# Minibinder design against UPF0102 protein CWE09_08015

The target is UPF0102 protein CWE09_08015 from Aliidiomarina, possibly a single domain of it. Its binding site spans a basic helix face, a largely hydrophobic loop and the C-terminal tail. All structures and outcomes here come from computation, and none from experiment.

Target sequence: MNTRSTGTFYENKAESYLCRQGLTLVERNFRLSGGEIDLIMRDQEFWVFVEVKYRADSSTEHPLGQIRHTQLSRIKRSAKVYLYSKGLSEYLTPCRFDVVAITAYPADIIWLPNAF

Starting minibinder, 94 residues: MRVRLSDFSEEERREILREGSLYRNAAFVFATGGTKGMSEEELREFKREAKEFYKKFRRYERLMENANPAGGEYIRLFTNNEEEVEALARFLEE

The predicted pose of the binder on its target:
Amino acid sequence: MNTRSTGTFYENKAESYLCRQGLTLVERNFRLSGGEIDLIMRDQEFWVFVEVKYRADSSTEHPLGQIRHTQLSRIKRSAKVYLYSKGLSEYLTPCRFDVVAITAYPADIIWLPNAF
Amino acid sequence: MRVRLSDFSEEERREILREGSLYRNAAFVFATGGTKGMSEEELREFKREAKEFYKKFRRYERLMENANPAGGEYIRLFTNNEEEVEALARFLEE
């Protein structure tokens, strides 16, 4: 099953939502072997690494319950690589990891800043 | 570790989040073996900076405890990072 176009649709919705909250987009779909980051954004001094989750309805588990610990570690590692590629210190650069969960039915967007 | 942010100004809340995020970053570097390639000087600087991030964060935590001992609004600075954060804290106490 090809979920690429579905994922892009929800990533675009998350991006639009976060931009309305005052964040600025830097990059979409940063990829390397072993990991990817859905959205990379800025919130003043913070680099914000965003994981976008999609739920068909509200009967599914809590958005954070849908993320395994190994996935969280991969996202954090990918962010470290990203910051390094920008010449930024991996531990002196303020950053945070946010989750945006989008539910199709009923339609809803849940933003969890500093989710992990 | 939890920090209630309702007791702080917007500027103070931003600093708490900044220092907490820096400590979390340091904890992840430590947990993934990133300190193993550091020179003695790099490791001393890493420890010094991590201690400062933690000290500033803990200062705000203590202020919150004194001002508002019961309930209130929380922001989770270390959710899903607790093991890594505590491991670094133990390392820094050595």

Initially, the binder's helix 1 lies along the target's E90–C95 stretch and reaches its helical residues K76 and R77. Helix 2 meets target Y91 and L92, and the loop after helix 3 meets the tail. Every swap is in the binder, and each variant is made from and compared with the parent sequence, the best design so far.

## F28→W, I75→V, T79→A

F28, in helix 1, rests against target K76 and R77, while I75 and T79 in helix 3 graze the target's tail. With F28→W, I75→V and T79→A, predicted binding is preserved, and the parent sequence stays.

W28 keeps K76 but not R77, V75 settles against target N114, and A79 remains peripheral. Binder E84 loses its salt bridge to target K76. Gains and losses may cancel.

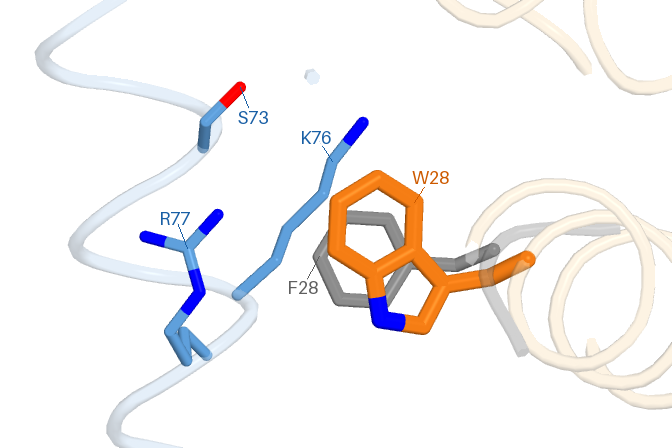
F28→W beside target S73, K76 and R77, with the old side chain gray, the new one orange and target residues blue. Here and below, any dashes link polar atoms that lie close in one sampled model; only those that persist from model to model count as bonds in the text.

## F28→Y, R76→L

F28 covers target K76 and R77, and the binder's R76, in helix 3, brushes target N114. After F28→Y and R76→L, the binder is predicted to lose affinity relative to the parent sequence.

Y28 retains only K76, and binder N81 loses its hydrogen bond to that lysine. Binder L76 and N25 gain hydrogen bonds involving backbone, to target N114 and E90 respectively. These apparently fail to offset a looser hold on the basic helix.

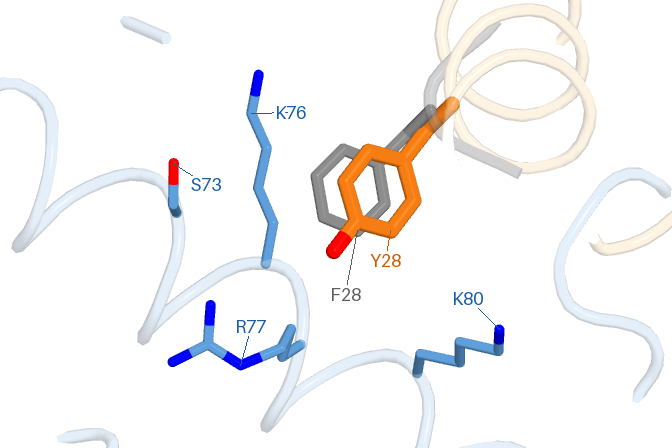
F28→Y beside target S73, K76, R77 and K80.

## S21→F, R24→F

In helix 1, S21 lightly contacts target F46, P94 and C95, while R24 hydrogen-bonds to the C95 backbone and lies against F97. There is reason to expect that S21→F with R24→F makes binding much weaker.

No reliable pose emerges. Phenylalanine cannot replace arginine's side-chain hydrogen bond, and a ring may not fit where the serine sits.

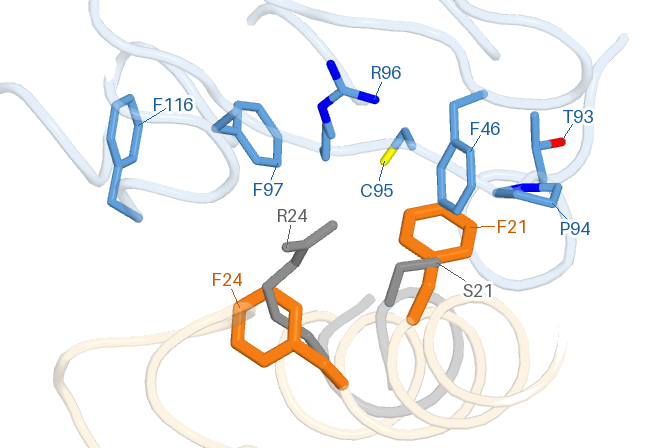
S21→F and R24→F laid onto the parent pose, near target F46, P94, C95 and F97.

## S21→E, R76→K, N81→L

Binder S21 skims the patch around target P94, R76 brushes target N114, and loop residue N81 hydrogen-bonds to target K76. For the S21→E, R76→K, N81→L variant, modelled binding is far weaker than the parent sequence's.

The complex cannot be placed with confidence. Leucine removes a hydrogen-bonding group, and glutamate may crowd a mostly nonpolar patch. Both replacements of S21 are larger, so space there may be limited, though neither is tested alone.

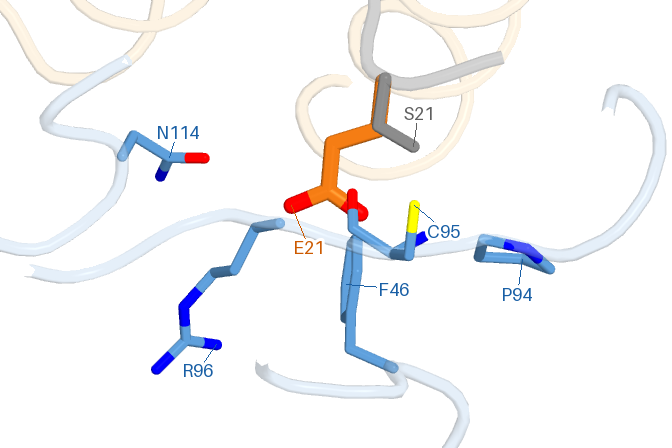
S21→E laid onto the parent pose, near target F46, P94 and C95.

## F28→W, E49→L, R58→E

F28 lies on target K76 and R77. In helix 2, E49 leans on target L92, and R58 has no steady partner. With F28→W, E49→L and R58→E, predicted binding is diminished.

W28 reaches K76 and K80, but L49 only grazes target Y91 and L92. Binder L17 and R18 gain contacts, whereas L22 leaves target L92, N25 stops packing against Y91, and the E84 salt bridge disappears. Poorer seating on the hydrophobic loop may be the cost.

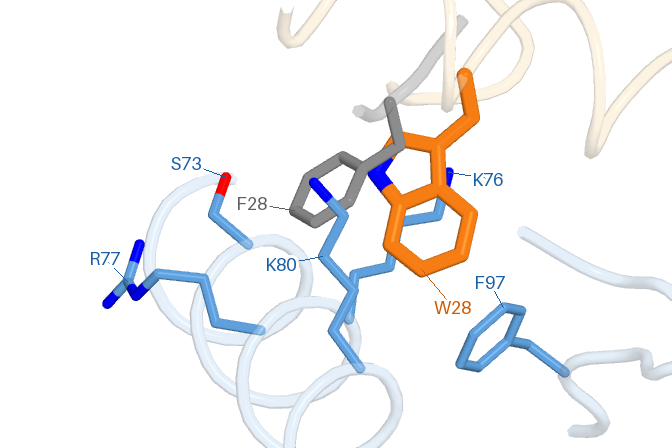
F28→W beside target K76, R77 and K80.

## A26→M, K51→R

A26, in helix 1, only just reaches target Y91, and K51 in helix 2 makes no lasting contact. After A26→M and K51→R, the binder shows a predicted gain in affinity, and this variant becomes the parent sequence.

M26 now packs against Y91, as does binder V29, while R51 stays off the interface. Methionine's flexible nonpolar chain plausibly fills space beside the ring that alanine leaves open, although the two swaps are not separated.

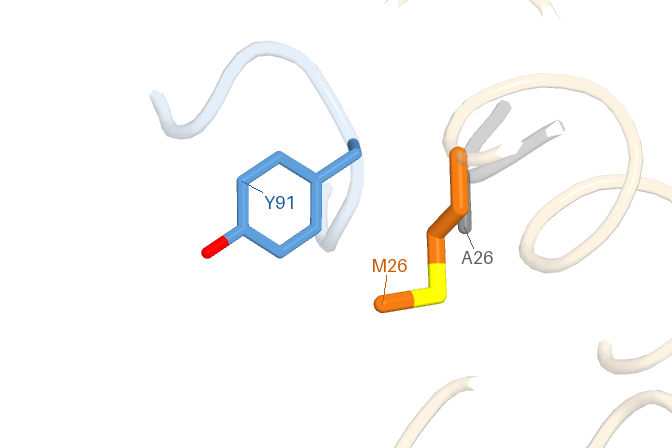
A26→M beside target Y91.

## F28→W, E49→L, N68→D

In this parent sequence, F28 covers target S73, K76 and R77, E49 meets target L92, and loop residue N68 has no steady partner. F28→W, E49→L and N68→D together are expected to make binding much weaker.

W28 merely skims R77 and K80, and L49 skims L92. Binder N81 and E84 both release target K76, and binder R14 loses a hydrogen bond to target Q44. The interface seems to loosen broadly, with no single swap clearly responsible.

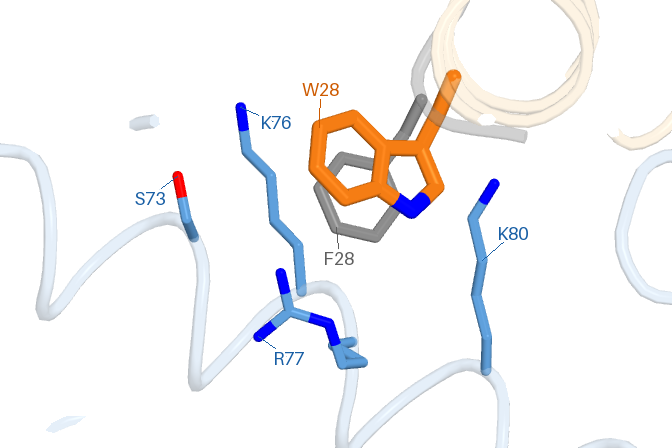
F28→W beside target S73, K76, R77 and K80.

## F53→K, F57→Y, E82→R

F53 in helix 2 now only grazes target L92, while F57 in the same helix and E82 in helix 4 have no stable target contacts. The F53→K, F57→Y, E82→R variant has stronger computed binding than the parent sequence and replaces it.

None of the new residues contacts the target steadily, so contacts do not explain the gain. More polar side chains at 53 and 57 might suit the binder's own surface.

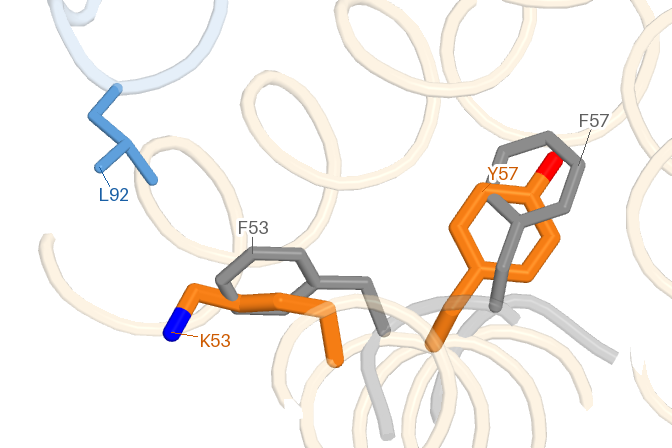
F53→K and F57→Y, with target L92.

## L5→I, F28→W

L5 sits in a loop without target contacts, and F28 now spans target K76, R77 and K80. With L5→I and F28→W, predicted binding is greatly diminished.

W28 holds only K76. Binder N25 gains a hydrogen bond to the target's E90 backbone, but binder E73 and R76 lose their contacts with target L112 and P113. Helix 3 appears to slip from the tail, perhaps because branched I5 alters the binder's internal packing.

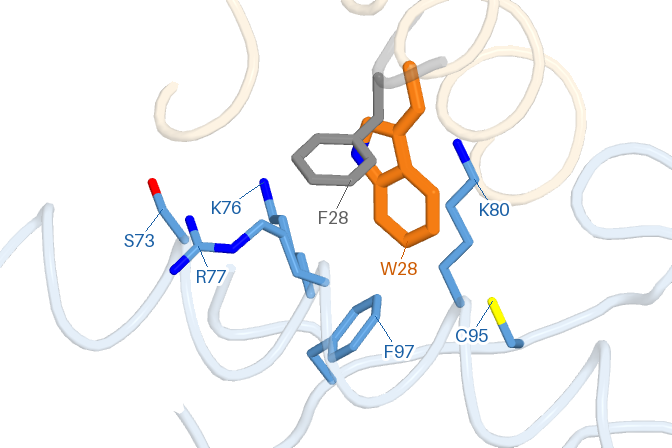
F28→W beside target K76, R77 and K80.

## F30→Y, G37→L

Neither F30 in helix 1 nor G37 in the following loop steadily touches the target. After F30→Y and G37→L, a large loss in affinity is predicted.

The new residues also stay clear of the target, leaving the loss unexplained by contacts. Glycine allows backbone angles that leucine disfavors, so the loop may be strained.

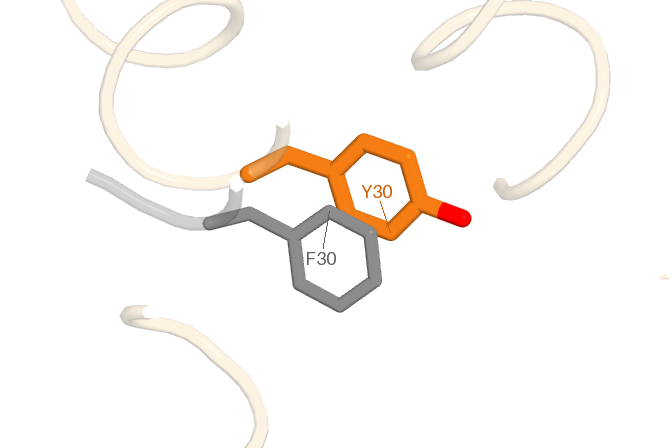
F30→Y, with no target residue near enough to draw.

## F46→Y, R76→M

The binder's F46, in helix 2, lies against target Y91. Its R76 rests on target L112 and N114 and hydrogen-bonds to the P113 backbone. There is reason to expect that F46→Y with R76→M weakens binding sharply.

Y46 still meets Y91, but M76 keeps only L112, and binder E73 leaves P113. A new salt bridge joins binder R14 to target E45. Methionine cannot donate arginine's hydrogen bond, which probably loosens the hold on the tail, though Y46 may contribute.

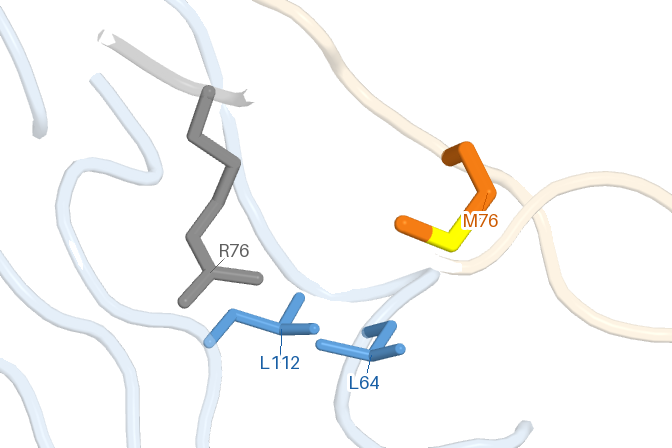
R76→M near target L64 and L112, with the old binder laid onto the new pose.

## F28→W, E49→L, E61→Q

F28 spans target K76, R77 and K80, E49 meets target L92, and E61 in helix 2 has no steady partner. For the F28→W, E49→L, E61→Q variant, modelled binding is on par with the parent sequence, which is kept.

W28 contacts only K76, L49 packs against L92, and Q61 stays off the interface. The first two swaps can evidently be tolerated together. Their earlier losses may therefore reflect R58→E, N68→D or the different parent sequences.

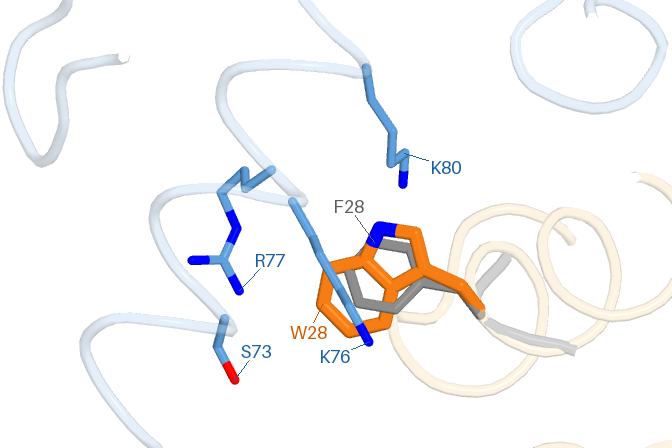
F28→W beside target S73, K76, R77 and K80.

## F28→W, F30→Y, G37→L

F28 lies along the target's basic helix, while F30 and G37 lack steady target contacts. With F28→W, F30→Y and G37→L, predicted binding is severely diminished.

No dependable pose is found. The latter two swaps already fare badly without W28, suggesting that they are the main liability.

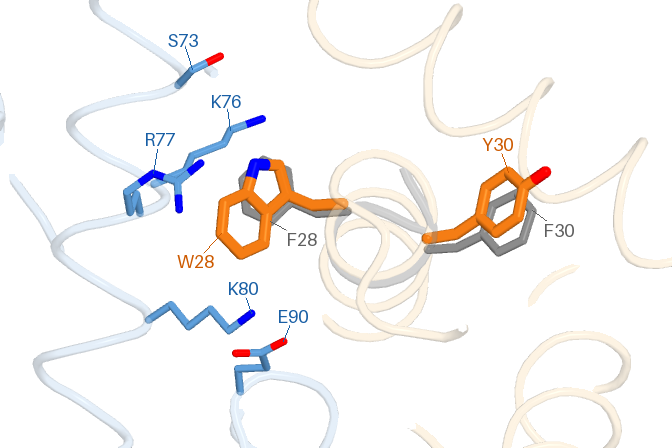
F28→W and F30→Y, with target K76, R77, K80 and E90.

## L17→K, L22→F

In helix 1, L17 grazes target F46 and N114, and L22 nestles against target L92, T93 and P94. After L17→K and L22→F, the binder is predicted to lose much of its affinity.

Its placement becomes uncertain. A rigid ring may not fit leucine's niche, and lysine brings charge near the target's nonpolar F46.

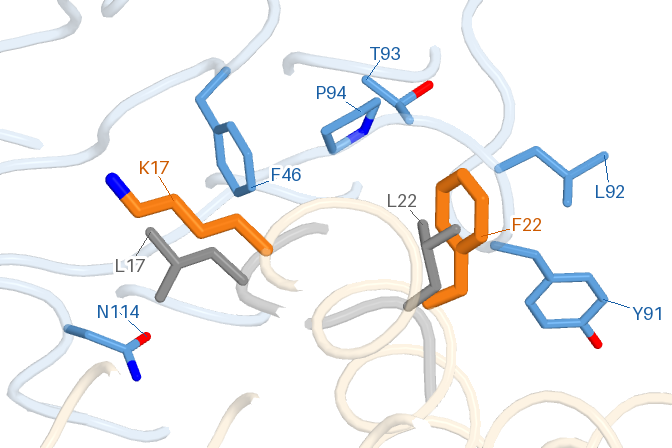
L17→K and L22→F, with target F46, L92, T93, P94 and N114.

## L17→A, N25→Q, F46→M

L17 skims target F46 and N114. Binder N25 and F46 both meet target Y91, and N25 also hydrogen-bonds to the T93 backbone. L17→A, N25→Q and F46→M together are expected to make binding far weaker.

The model gives no trustworthy pose. Glutamine's extra carbon may misplace the hydrogen-bonding amide, while the other swaps reduce nonpolar bulk.

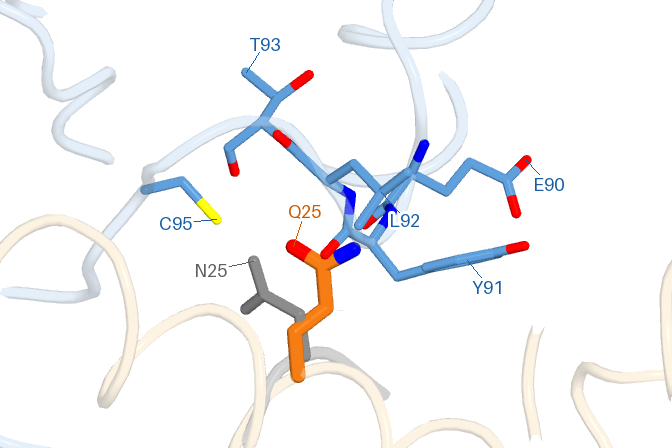
N25→Q laid onto the parent pose, near target Y91, L92 and T93.

## L22→R, N80→R

L22 sits against target L92–P94, and loop residue N80 hydrogen-bonds to the backbone of target N114 and A115. The L22→R, N80→R variant has much weaker computed binding than the parent sequence.

Again, no pose is well defined. Arginine would probably bury a charge at 22 and may be too long to reproduce the hydrogen bonds at 80.

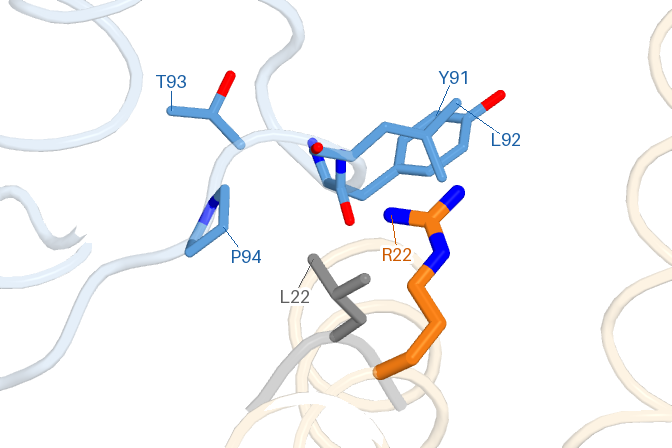
L22→R laid onto the parent pose, near target L92, T93 and P94.

## The resulting design

The best design carries A26→M, K51→R, F53→K, F57→Y and E82→R. Its interface is confidently modelled, and its predicted binding is far stronger than that of the starting design.

Final sequence: MRVRLSDFSEEERREILREGSLYRNMAFVFATGGTKGMSEEELREFKREAREKYKKYRRYERLMENANPAGGEYIRLFTNNREEVEALARFLEE

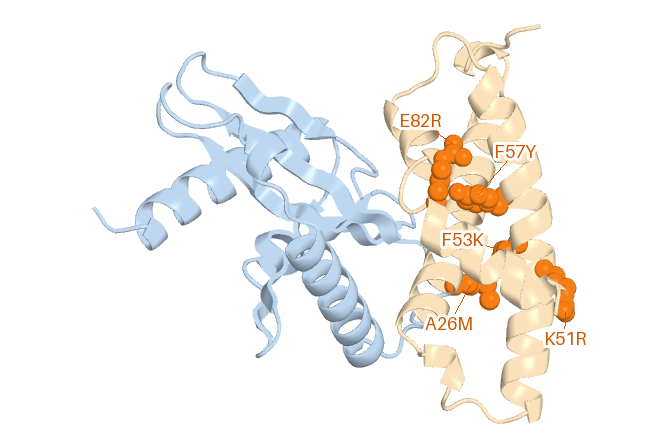
The final complex, with the target pale blue, the binder pale orange and the side chains changed from the start as orange spheres.

## What the target wants

The predictions favor close nonpolar packing on the target's Y91–P94 loop: leucine at binder position 22, and M26, V29 and F46 around target Y91. Binder N25 adds a short amide that reaches the T93 backbone, and R18 pairs with target E45.

On the basic helix, they favor phenylalanine at binder position 28, lying across target K76, R77 and K80, with N81 hydrogen-bonding to the lysine at 76. Tryptophan is sometimes tolerated at 28 but never appears in an improved variant. The target's tail suits side chains that hydrogen-bond to its backbone, here binder R24, R76 and N80.

The predictions disfavor variants that enlarge binder S21, put a ring or charge at 22, replace the hydrogen-bonding residues, or combine F30→Y with G37→L. Positions away from the interface can matter in either direction. Because every variant combines swaps, these single-position preferences remain inferences.